Student: The target is a bacterial HTH OST-type domain-containing protein: MRKESIPVDLDIVNDIIKELFNKKDVIRTSDIIRQYCGGFYSNKGISAFRSFNAQFGKLLKRNEEFLGIHEVRAGVSEKDDLDHPTTTSEWEGSVS

The starting nanobody, numbered sequentially along its chain, is: EVQLVESGGGLVQAGGSLRLSCVASGINLRDRFTAWYRQPPGNERDWVATIFKEFKEYADSVKGRFTVSRDNAKNTLYLQMNSLEPEDTATYYCWDYRSRIWGQGTLVTVSS

Backbone model:
């Protein structure tokens, strides 16, 4: 198990990514977080979610080769699970 | 059925300490985002601290004085409050982001 700055198991993340790609060609960081954590939150004025979400995104970028993904868009507008506006990144599978 | 029950509030002198508890039933606090919020008298509910596994974050106003923790065996969320100030007077709530359930709250009064 790799040691990360947030308590996230990359093997579980990898399984989630594979499951999401069974349904879609393009997946979002926010959807991975939803499945891993049970929800995606950006709450205005709450730095905890900015820090966690940013660190999760960096974890995906650092591990693109292991996870078999590459970022195709950043700053994509969406709403969190409490209907607050926010942004996320989108990823595609990498061809081996 | 999901319930969150806070306890441990009371009257305390400035500079004192209190430990709040939030016992959960109907959900398992393990591996989910949970938080403490507080509502000062006549004000809106303010975020205090959030925990997910070992990840912890705090509002700037409480950093270094408050510590959030969880006991998975007891399914209980804690807030250790040290160096209390009159501005910490509020009703304290625990919150589960996934179920969107609040507890009933526990009142903390800090006198000068």
């Amino acid at each position: 198990m790799r040691k990360e700055s947030i308590p996230v198991d990359l093997d579980i993340v990898n399984d989630i990514i594979k499951e999401l790609f069974n349904k879609k060609d393009v997946i979002r960081t926010s959807d991975i977080i939803r499945q891993y954590c049970g929800g995606f939150y950006s709450n205005k004025g709450i730095s905890a979610f900015r820090s966690f979400n940013a660190q999760f995104g960096k974890l995906l970028k650092r591990n693109e080769e292991f996870l078999g993904i590459h970022e195709v868009r950043a700053g994509v507008s969406e709403k969190d699970d409490l209907d607050h506006p926010t942004t996320t990144s989108e990823w595609e599978g990498s061809v081996s | 059925e999901v319930q969150l029950v806070e306890s441990g509030g009371g009257l305390v002198q400035a500079g004192g300490s209190l430990r709040l508890s939030c016992v959960a039933s109907g959900i398992n606090l393990r591996d989910r985002f949970t938080a403490w919020y507080r509502q000062p008298p006549g004000n809106e509910r303010d975020w205090v601290a959030t925990i997910f596994k070992e990840f912890k974050e705090y509002a700037d106003s409480v950093k270094g004085r408050f510590t959030v923790s969880r006991d998975n065996a007891k399914n209980t969320l804690y807030l250790q409050m040290n160096s209390l100030e009159p501005e910490d007077t509020a009703t304290y709530y625990c919150w589960d982001y996934r179920s969107r359930i609040w507890g009933q709250g526990t009142l903390v009064t800090v006198s000068s």

Tutor: Every structure and effect here comes from computational prediction, not measurement.

Student: In the binder, Thr50 grazes target Ala48, Glu54 grazes target Pro7, and Arg100 hydrogen-bonds to target Asp81's backbone while touching Leu82. What happens to predicted binding with T50W/E54Y/R100K?

Tutor: It gets weaker, so the starting design remains the baseline. No reliable pose emerges, and no single replacement can be blamed.

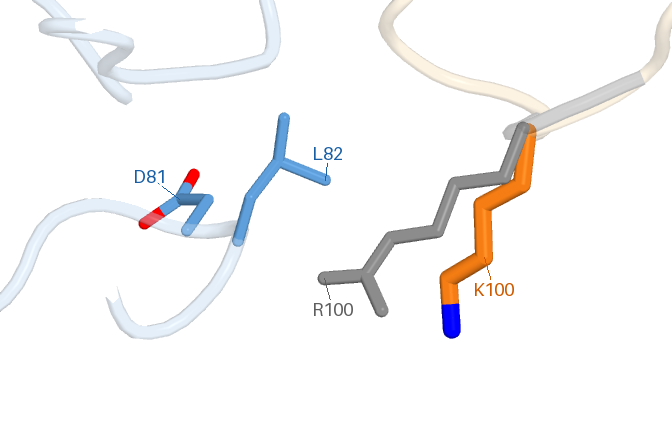
R100K is overlaid on the earlier pose, with the old side chain gray, the new orange, and target Asp81 and Leu82 blue. The close-ups each come from a single predicted structure, whose polar contacts are dashed; the description keeps to bonds found in a majority of the models.

Student: Evaluate R30E/R100K, where binder Arg30 has no lasting target contact: better, worse or equivalent?

Tutor: Equivalent, as modelled. Lys100 still touches target Leu82, but the Asp81 hydrogen bond goes, as does binder Tyr97's backbone bond to target Tyr41. Neither seems essential here.

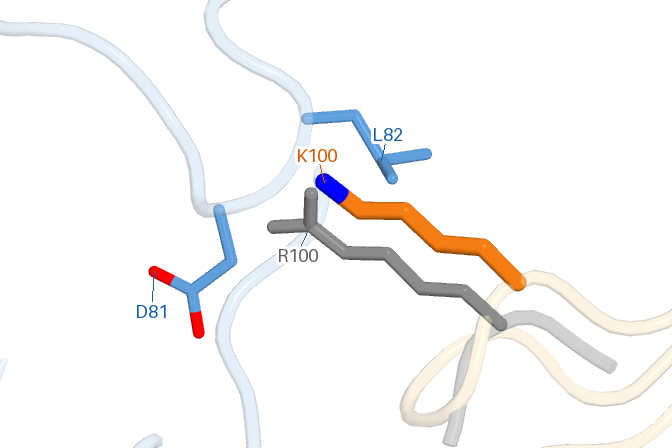
R100K is shown with target Asp81 and Leu82.

Student: Binder Phe52 rests against target Pro7, Tyr36, Cys37 and Phe52; Lys53 touches target Pro7 and hydrogen-bonds to Tyr36; Tyr97 contacts target Tyr41 and Phe49. Is F52Y/K53E/Y97E tighter, looser or the same?

Tutor: Far looser in the prediction, with no dependable pose. Placing two carboxylates against largely nonpolar surface is a plausible cost.

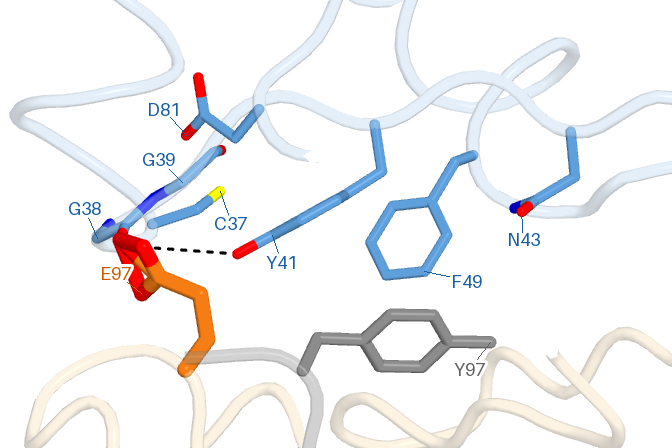
Y97E is shown with target residues including Tyr41 and Phe49.

Student: Binder Asp31 only brushes target Cys37. What happens if we go with D31S?

Tutor: Predicted binding is roughly unchanged, and the baseline stays. Serine brushes the same cysteine, suggesting the charge contributes little.

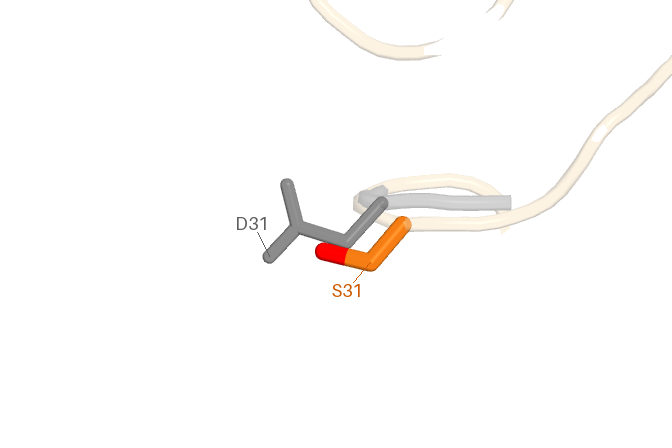
D31S is shown with no target residue close enough to draw.

Student: Binder Phe33 lies against target Cys37, Phe49 and Phe52, while Glu54 skims target Pro7. Does F33M/E54L make a better, worse or equivalent binder?

Tutor: A worse one by prediction, and its placement is uncertain. Flexible methionine may replace a flat ring poorly among those aromatics, though Leu54 could also matter.

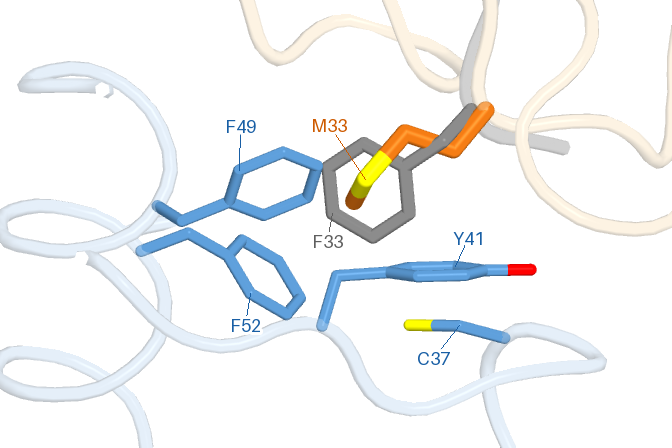
F33M is shown with target Cys37, Tyr41, Phe49 and Phe52.

Student: Neither Asn28 nor Arg30 in the binder's CDR1 loop holds a target contact. What is the verdict on N28T/R30E?

Tutor: About the same computed binding. The new side chains don't engage the target either, which probably explains it.

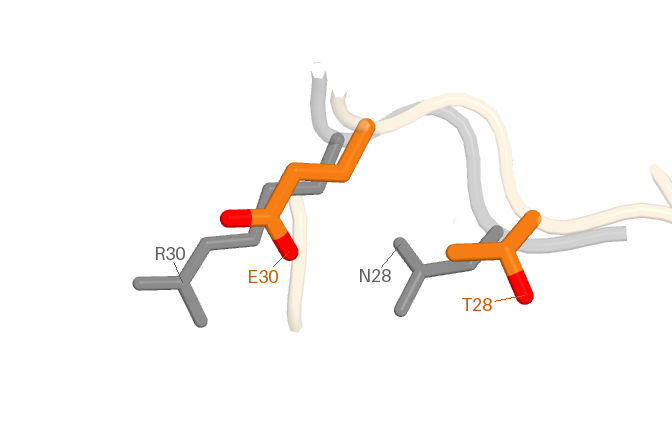
N28T/R30E is shown with no target residue within drawing range.

Student: Binder Phe55 covers target Ile6, Pro7, Ala48 and Phe52, Tyr58 grazes target Ser47, and Tyr97 meets target Tyr41 and Phe49. What happens with F55D/Y58F/Y97R?

Tutor: Binding is expected to get far weaker, and no convincing pose forms. Two contacting rings become charged groups, likely sacrificing hydrophobic packing, though their effects can't be separated.

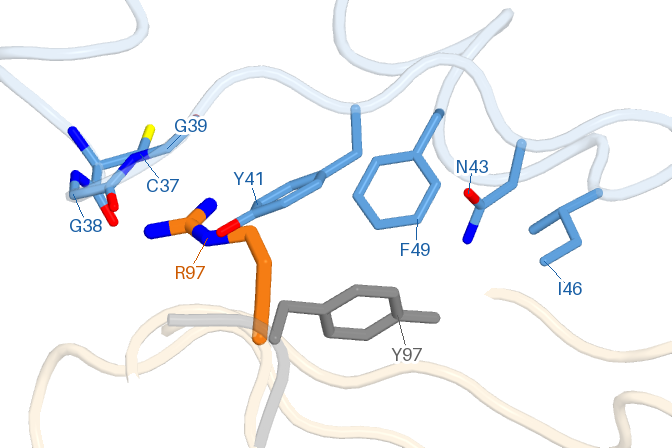
Y97R is overlaid on the earlier pose, near target Tyr41, Ile46 and Phe49.

Student: Evaluate Y97W/R100L, which enlarges the binder's ring beside target Tyr41 and removes the arginine bonded to target Asp81.

Tutor: A worse binder is predicted, without a settled pose. Tryptophan may fit poorly, or leucine may be a poor substitute for a long, charged side chain.

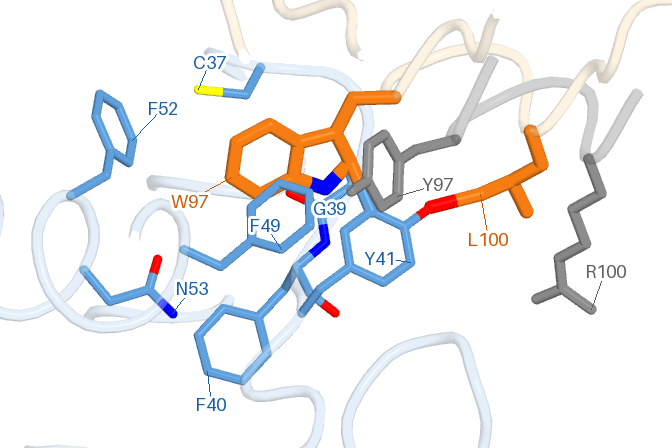
Y97W/R100L is shown with target residues including Tyr41, Phe49 and Phe52.

Student: Y97L alone replaces the ring against target Tyr41 and Phe49. Tighter, looser or the same?

Tutor: About the same in the model, so it isn't kept. The pose shifts, and Leu97 touches target Cys37, Gly39, Tyr41 and Phe49 without the backbone hydrogen bond. Binder Phe33 and Tyr37 gain target Ala48, while binder Phe33 and Phe52 lose target Cys37. Nonpolar packing can apparently stand in for the ring here.

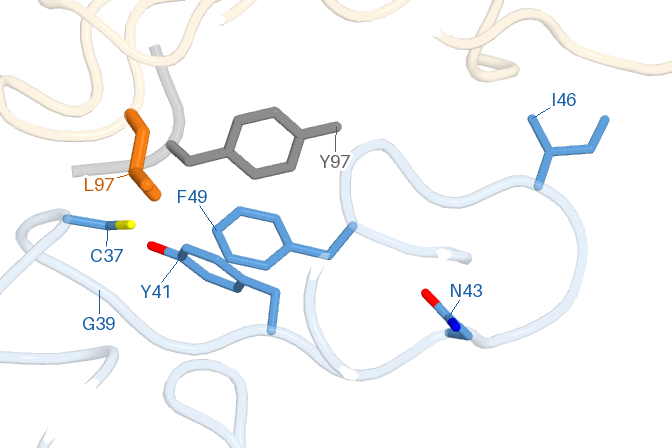
Y97L is shown with target residues including Cys37, Gly39, Tyr41 and Phe49.

Student: What happens if Y97D puts aspartate against those same target rings?

Tutor: Predicted binding gets weaker, with no trustworthy pose. Aspartate is close to leucine in size, so the likely problem is burying its charge.

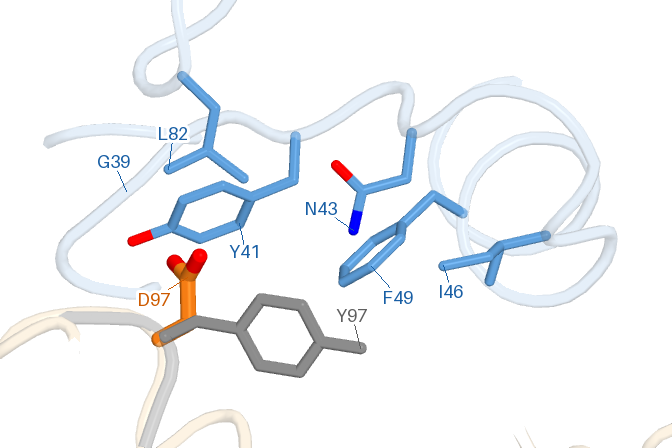
Y97D is overlaid on the earlier pose, near target Tyr41, Ile46 and Phe49.

Student: Binder Lys53, Tyr97 and Arg100 hydrogen-bond to target Tyr36, Tyr41 and Asp81, respectively. Is K53L/Y97F/R100K better, worse or equivalent?

Tutor: Worse, as computed, with the pose unresolved. R100K is tolerated in round two, so suspicion falls on losing Lys53's amine or Tyr97's hydroxyl.

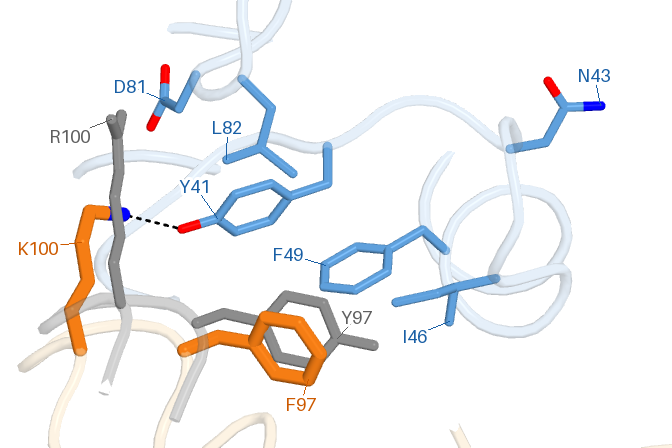
Y97F/R100K is shown with target residues including Tyr41, Phe49, Asp81 and Leu82.

Student: Binder Thr50 hardly reaches target Ala48; Arg98 touches target Gly38 and makes a backbone hydrogen bond to Tyr41. What is the verdict on T50S/R98Y?

Tutor: Looser predicted binding. Without a reliable pose, contacts can't tell us which replacement is responsible.

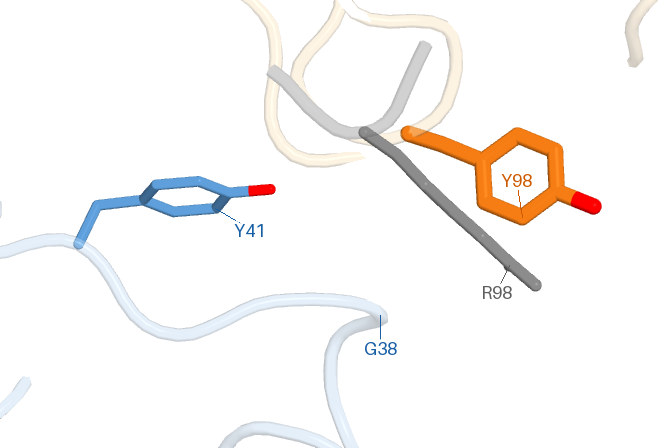
R98Y is overlaid on the earlier pose, with target Gly38 and Tyr41.

Student: What happens if T50L alone replaces that threonine near target Ala48?

Tutor: Predicted binding improves greatly, and this becomes the baseline. Leu50 nestles against target Ala48 and Phe49, and binder Tyr97 gains target Leu82, although Arg98 loses its backbone bond to target Tyr41. Leucine probably fills a nonpolar gap that threonine leaves open.

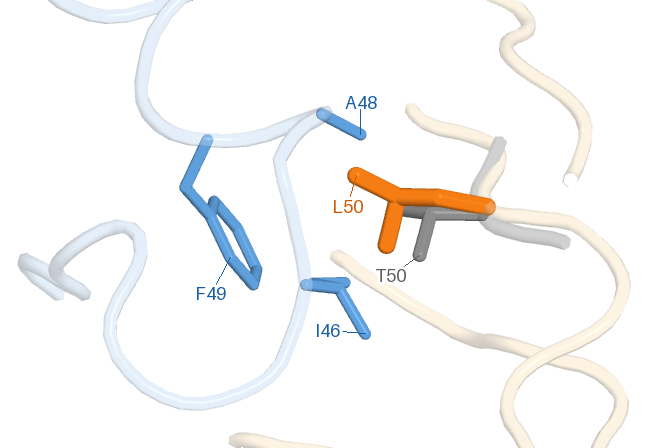
T50L is shown with target Ile46, Ala48 and Phe49.

Student: Binder Tyr97 now contacts target Tyr41, Phe49 and Leu82. Evaluate Y97S: better, worse or equivalent?

Tutor: A far worse binder in the prediction, with no clear placement. Serine is presumably too small and polar to cover that surface.

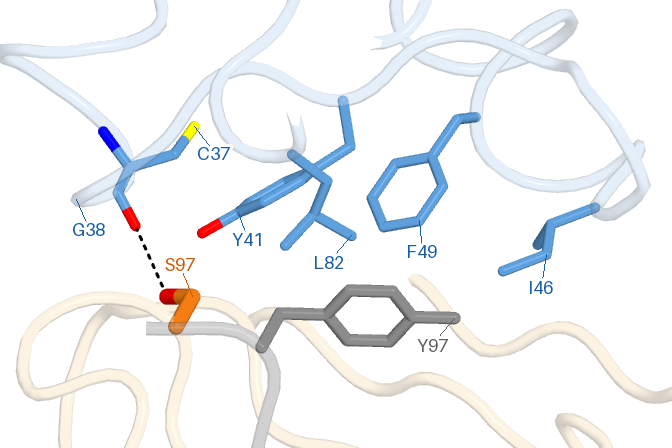
Y97S is shown with target residues including Tyr41, Phe49 and Leu82.

Student: L50G/Y97L changes that tyrosine along with the leucine against target Ala48 and Phe49. Tighter, looser or the same?

Tutor: Far looser, as modelled. The pose moves: Gly50 scarcely reaches those residues, and Leu97 contacts only target Cys37 and Tyr41. Binder Glu57 gains a bond to target Arg50's backbone, but Arg100 loses its bond to target Asp81. Since Y97L is neutral on the starting design, removing Leu50's side chain is the likelier cause.

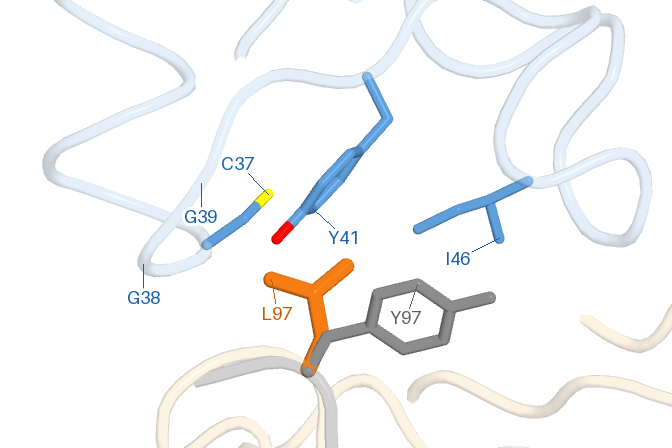
Y97L is shown near target Cys37 and Tyr41, with the old binder overlaid on the new pose.

Student: Binder Thr34 has no regular target contact, while Arg98 now touches target Gly38 and hydrogen-bonds to its backbone. What happens with T34V/R98Q?

Tutor: Binding is predicted to improve, and both replacements join the baseline. Gln98 touches target Gly38 without that bond, and Val34 stays out of contact, so the contacts don't explain the gain.

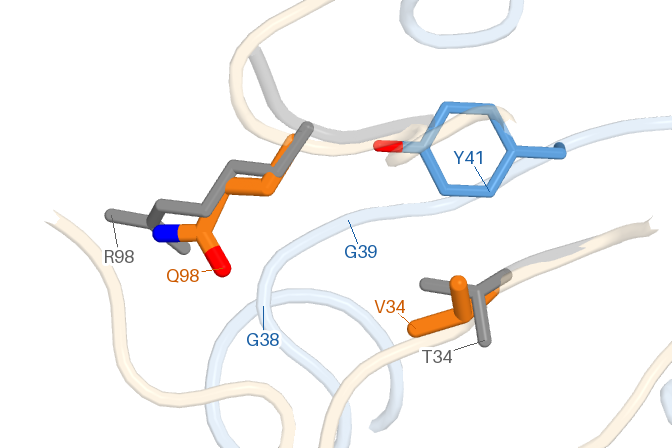
T34V/R98Q is shown with target Gly38, Gly39 and Tyr41.

Student: Evaluate D31Y, at the binder position that skims target Cys37.

Tutor: A far worse binder is expected, with no dependable pose. Serine is tolerated there on the starting design, so tyrosine's bulk may disturb the loop or its approach to the target.

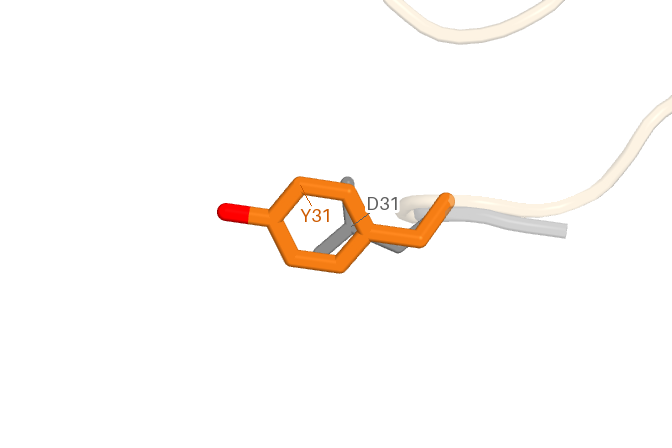
D31Y is shown with no target residue near enough to draw.

Student: Binder Asn28 and Arg30 lack stable target contacts, and Phe55 now touches target Ile6, Pro7 and Phe52. Is N28D/R30S/F55W tighter, looser or the same?

Tutor: Tighter by prediction, and all three enter the baseline. Trp55 keeps those contacts and adds target Ala48, which binder Leu50 gives up. The larger ring plausibly covers the patch better, but this round doesn't isolate it.

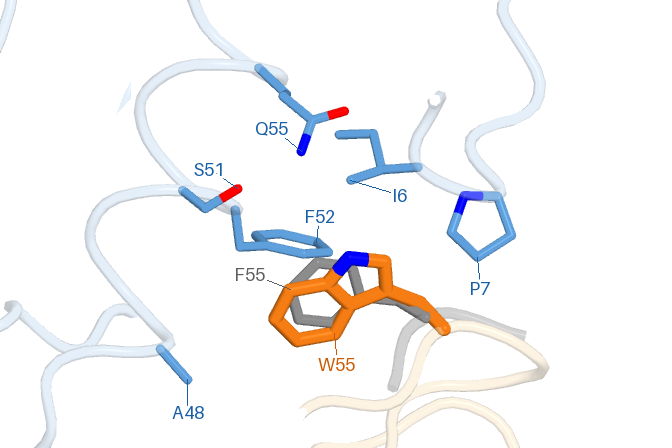
F55W is shown with target residues including Ile6, Pro7, Ala48 and Phe52.

Student: What happens with W55I/E57L/Y97F? It changes that tryptophan, binder Glu57 against target Ala48, and Tyr97 against target Tyr41, Phe49 and Leu82.

Tutor: Modelled binding gets far weaker. Ile55 loses target Ala48, which Leu57 retains, and Phe97 keeps its backbone bond but trades target Leu82 for Ile46. Binder Phe52 and Lys53 both lose target Pro7, and the two chains' Phe52 rings separate. A smaller residue at 55 may loosen this whole patch, though the other replacements could contribute.

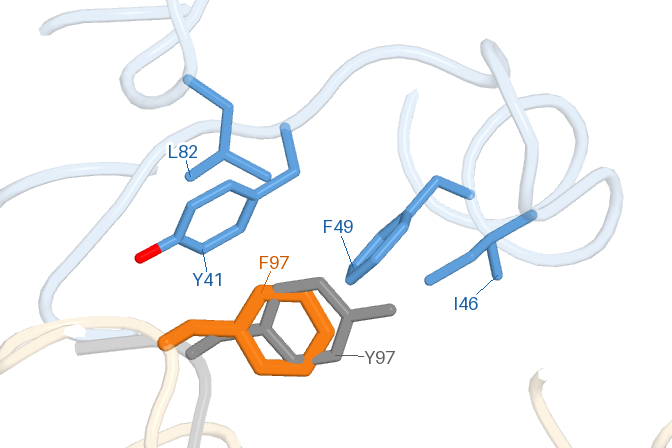
Y97F is shown with target Tyr41, Ile46, Phe49 and Leu82.

Student: Which design is best overall?

Tutor: The one carrying N28D/R30S/T34V/T50L/F55W/R98Q, predicted to bind far better than the start, with a confidently modelled interface: EVQLVESGGGLVQAGGSLRLSCVASGIDLSDRFVAWYRQPPGNERDWVALIFKEWKEYADSVKGRFTVSRDNAKNTLYLQMNSLEPEDTATYYCWDYQSRIWGQGTLVTVSS

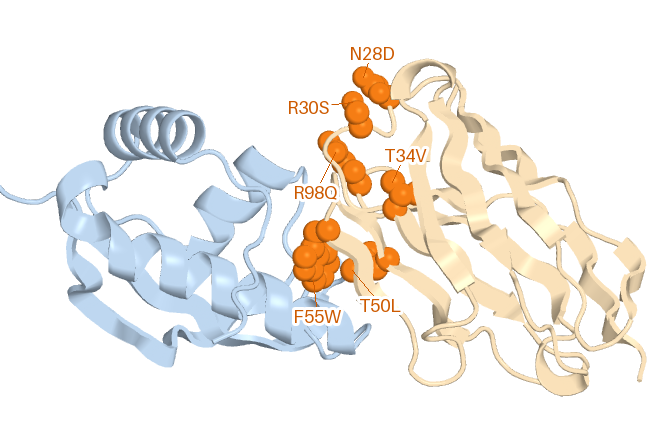
The final complex is shown with the target pale blue, the binder pale orange, and side chains differing from the start as orange spheres.

Student: What does this target want from a binder?

Tutor: The predictions favor broad hydrophobic coverage. The clearest gain is leucine at binder position 50, which ends up against target Ile46 and Phe49. Around it, binder Phe33, Trp47, Phe52 and Trp55 lay rings over a surface including target Ile6, Pro7, Cys37, Ala48, Phe49 and Phe52.

Binder position 97 favors a sizeable, mostly nonpolar side chain against target Tyr41 and Phe49: tyrosine is retained, and leucine matches it on the starting design. Binder Lys53 and Arg100 supply hydrogen bonds to target Tyr36 and Asp81, though lysine is tolerated at 100. Val34 and Gln98 are supported only as a pair, and binder positions 28 and 30 accept varied polar residues.

The predictions argue against charged or small polar residues at binder position 97 and a bulky ring at 31. Less directly, from combined replacements, they also discourage shrinking Leu50 or giving up the rings at 33 and 55.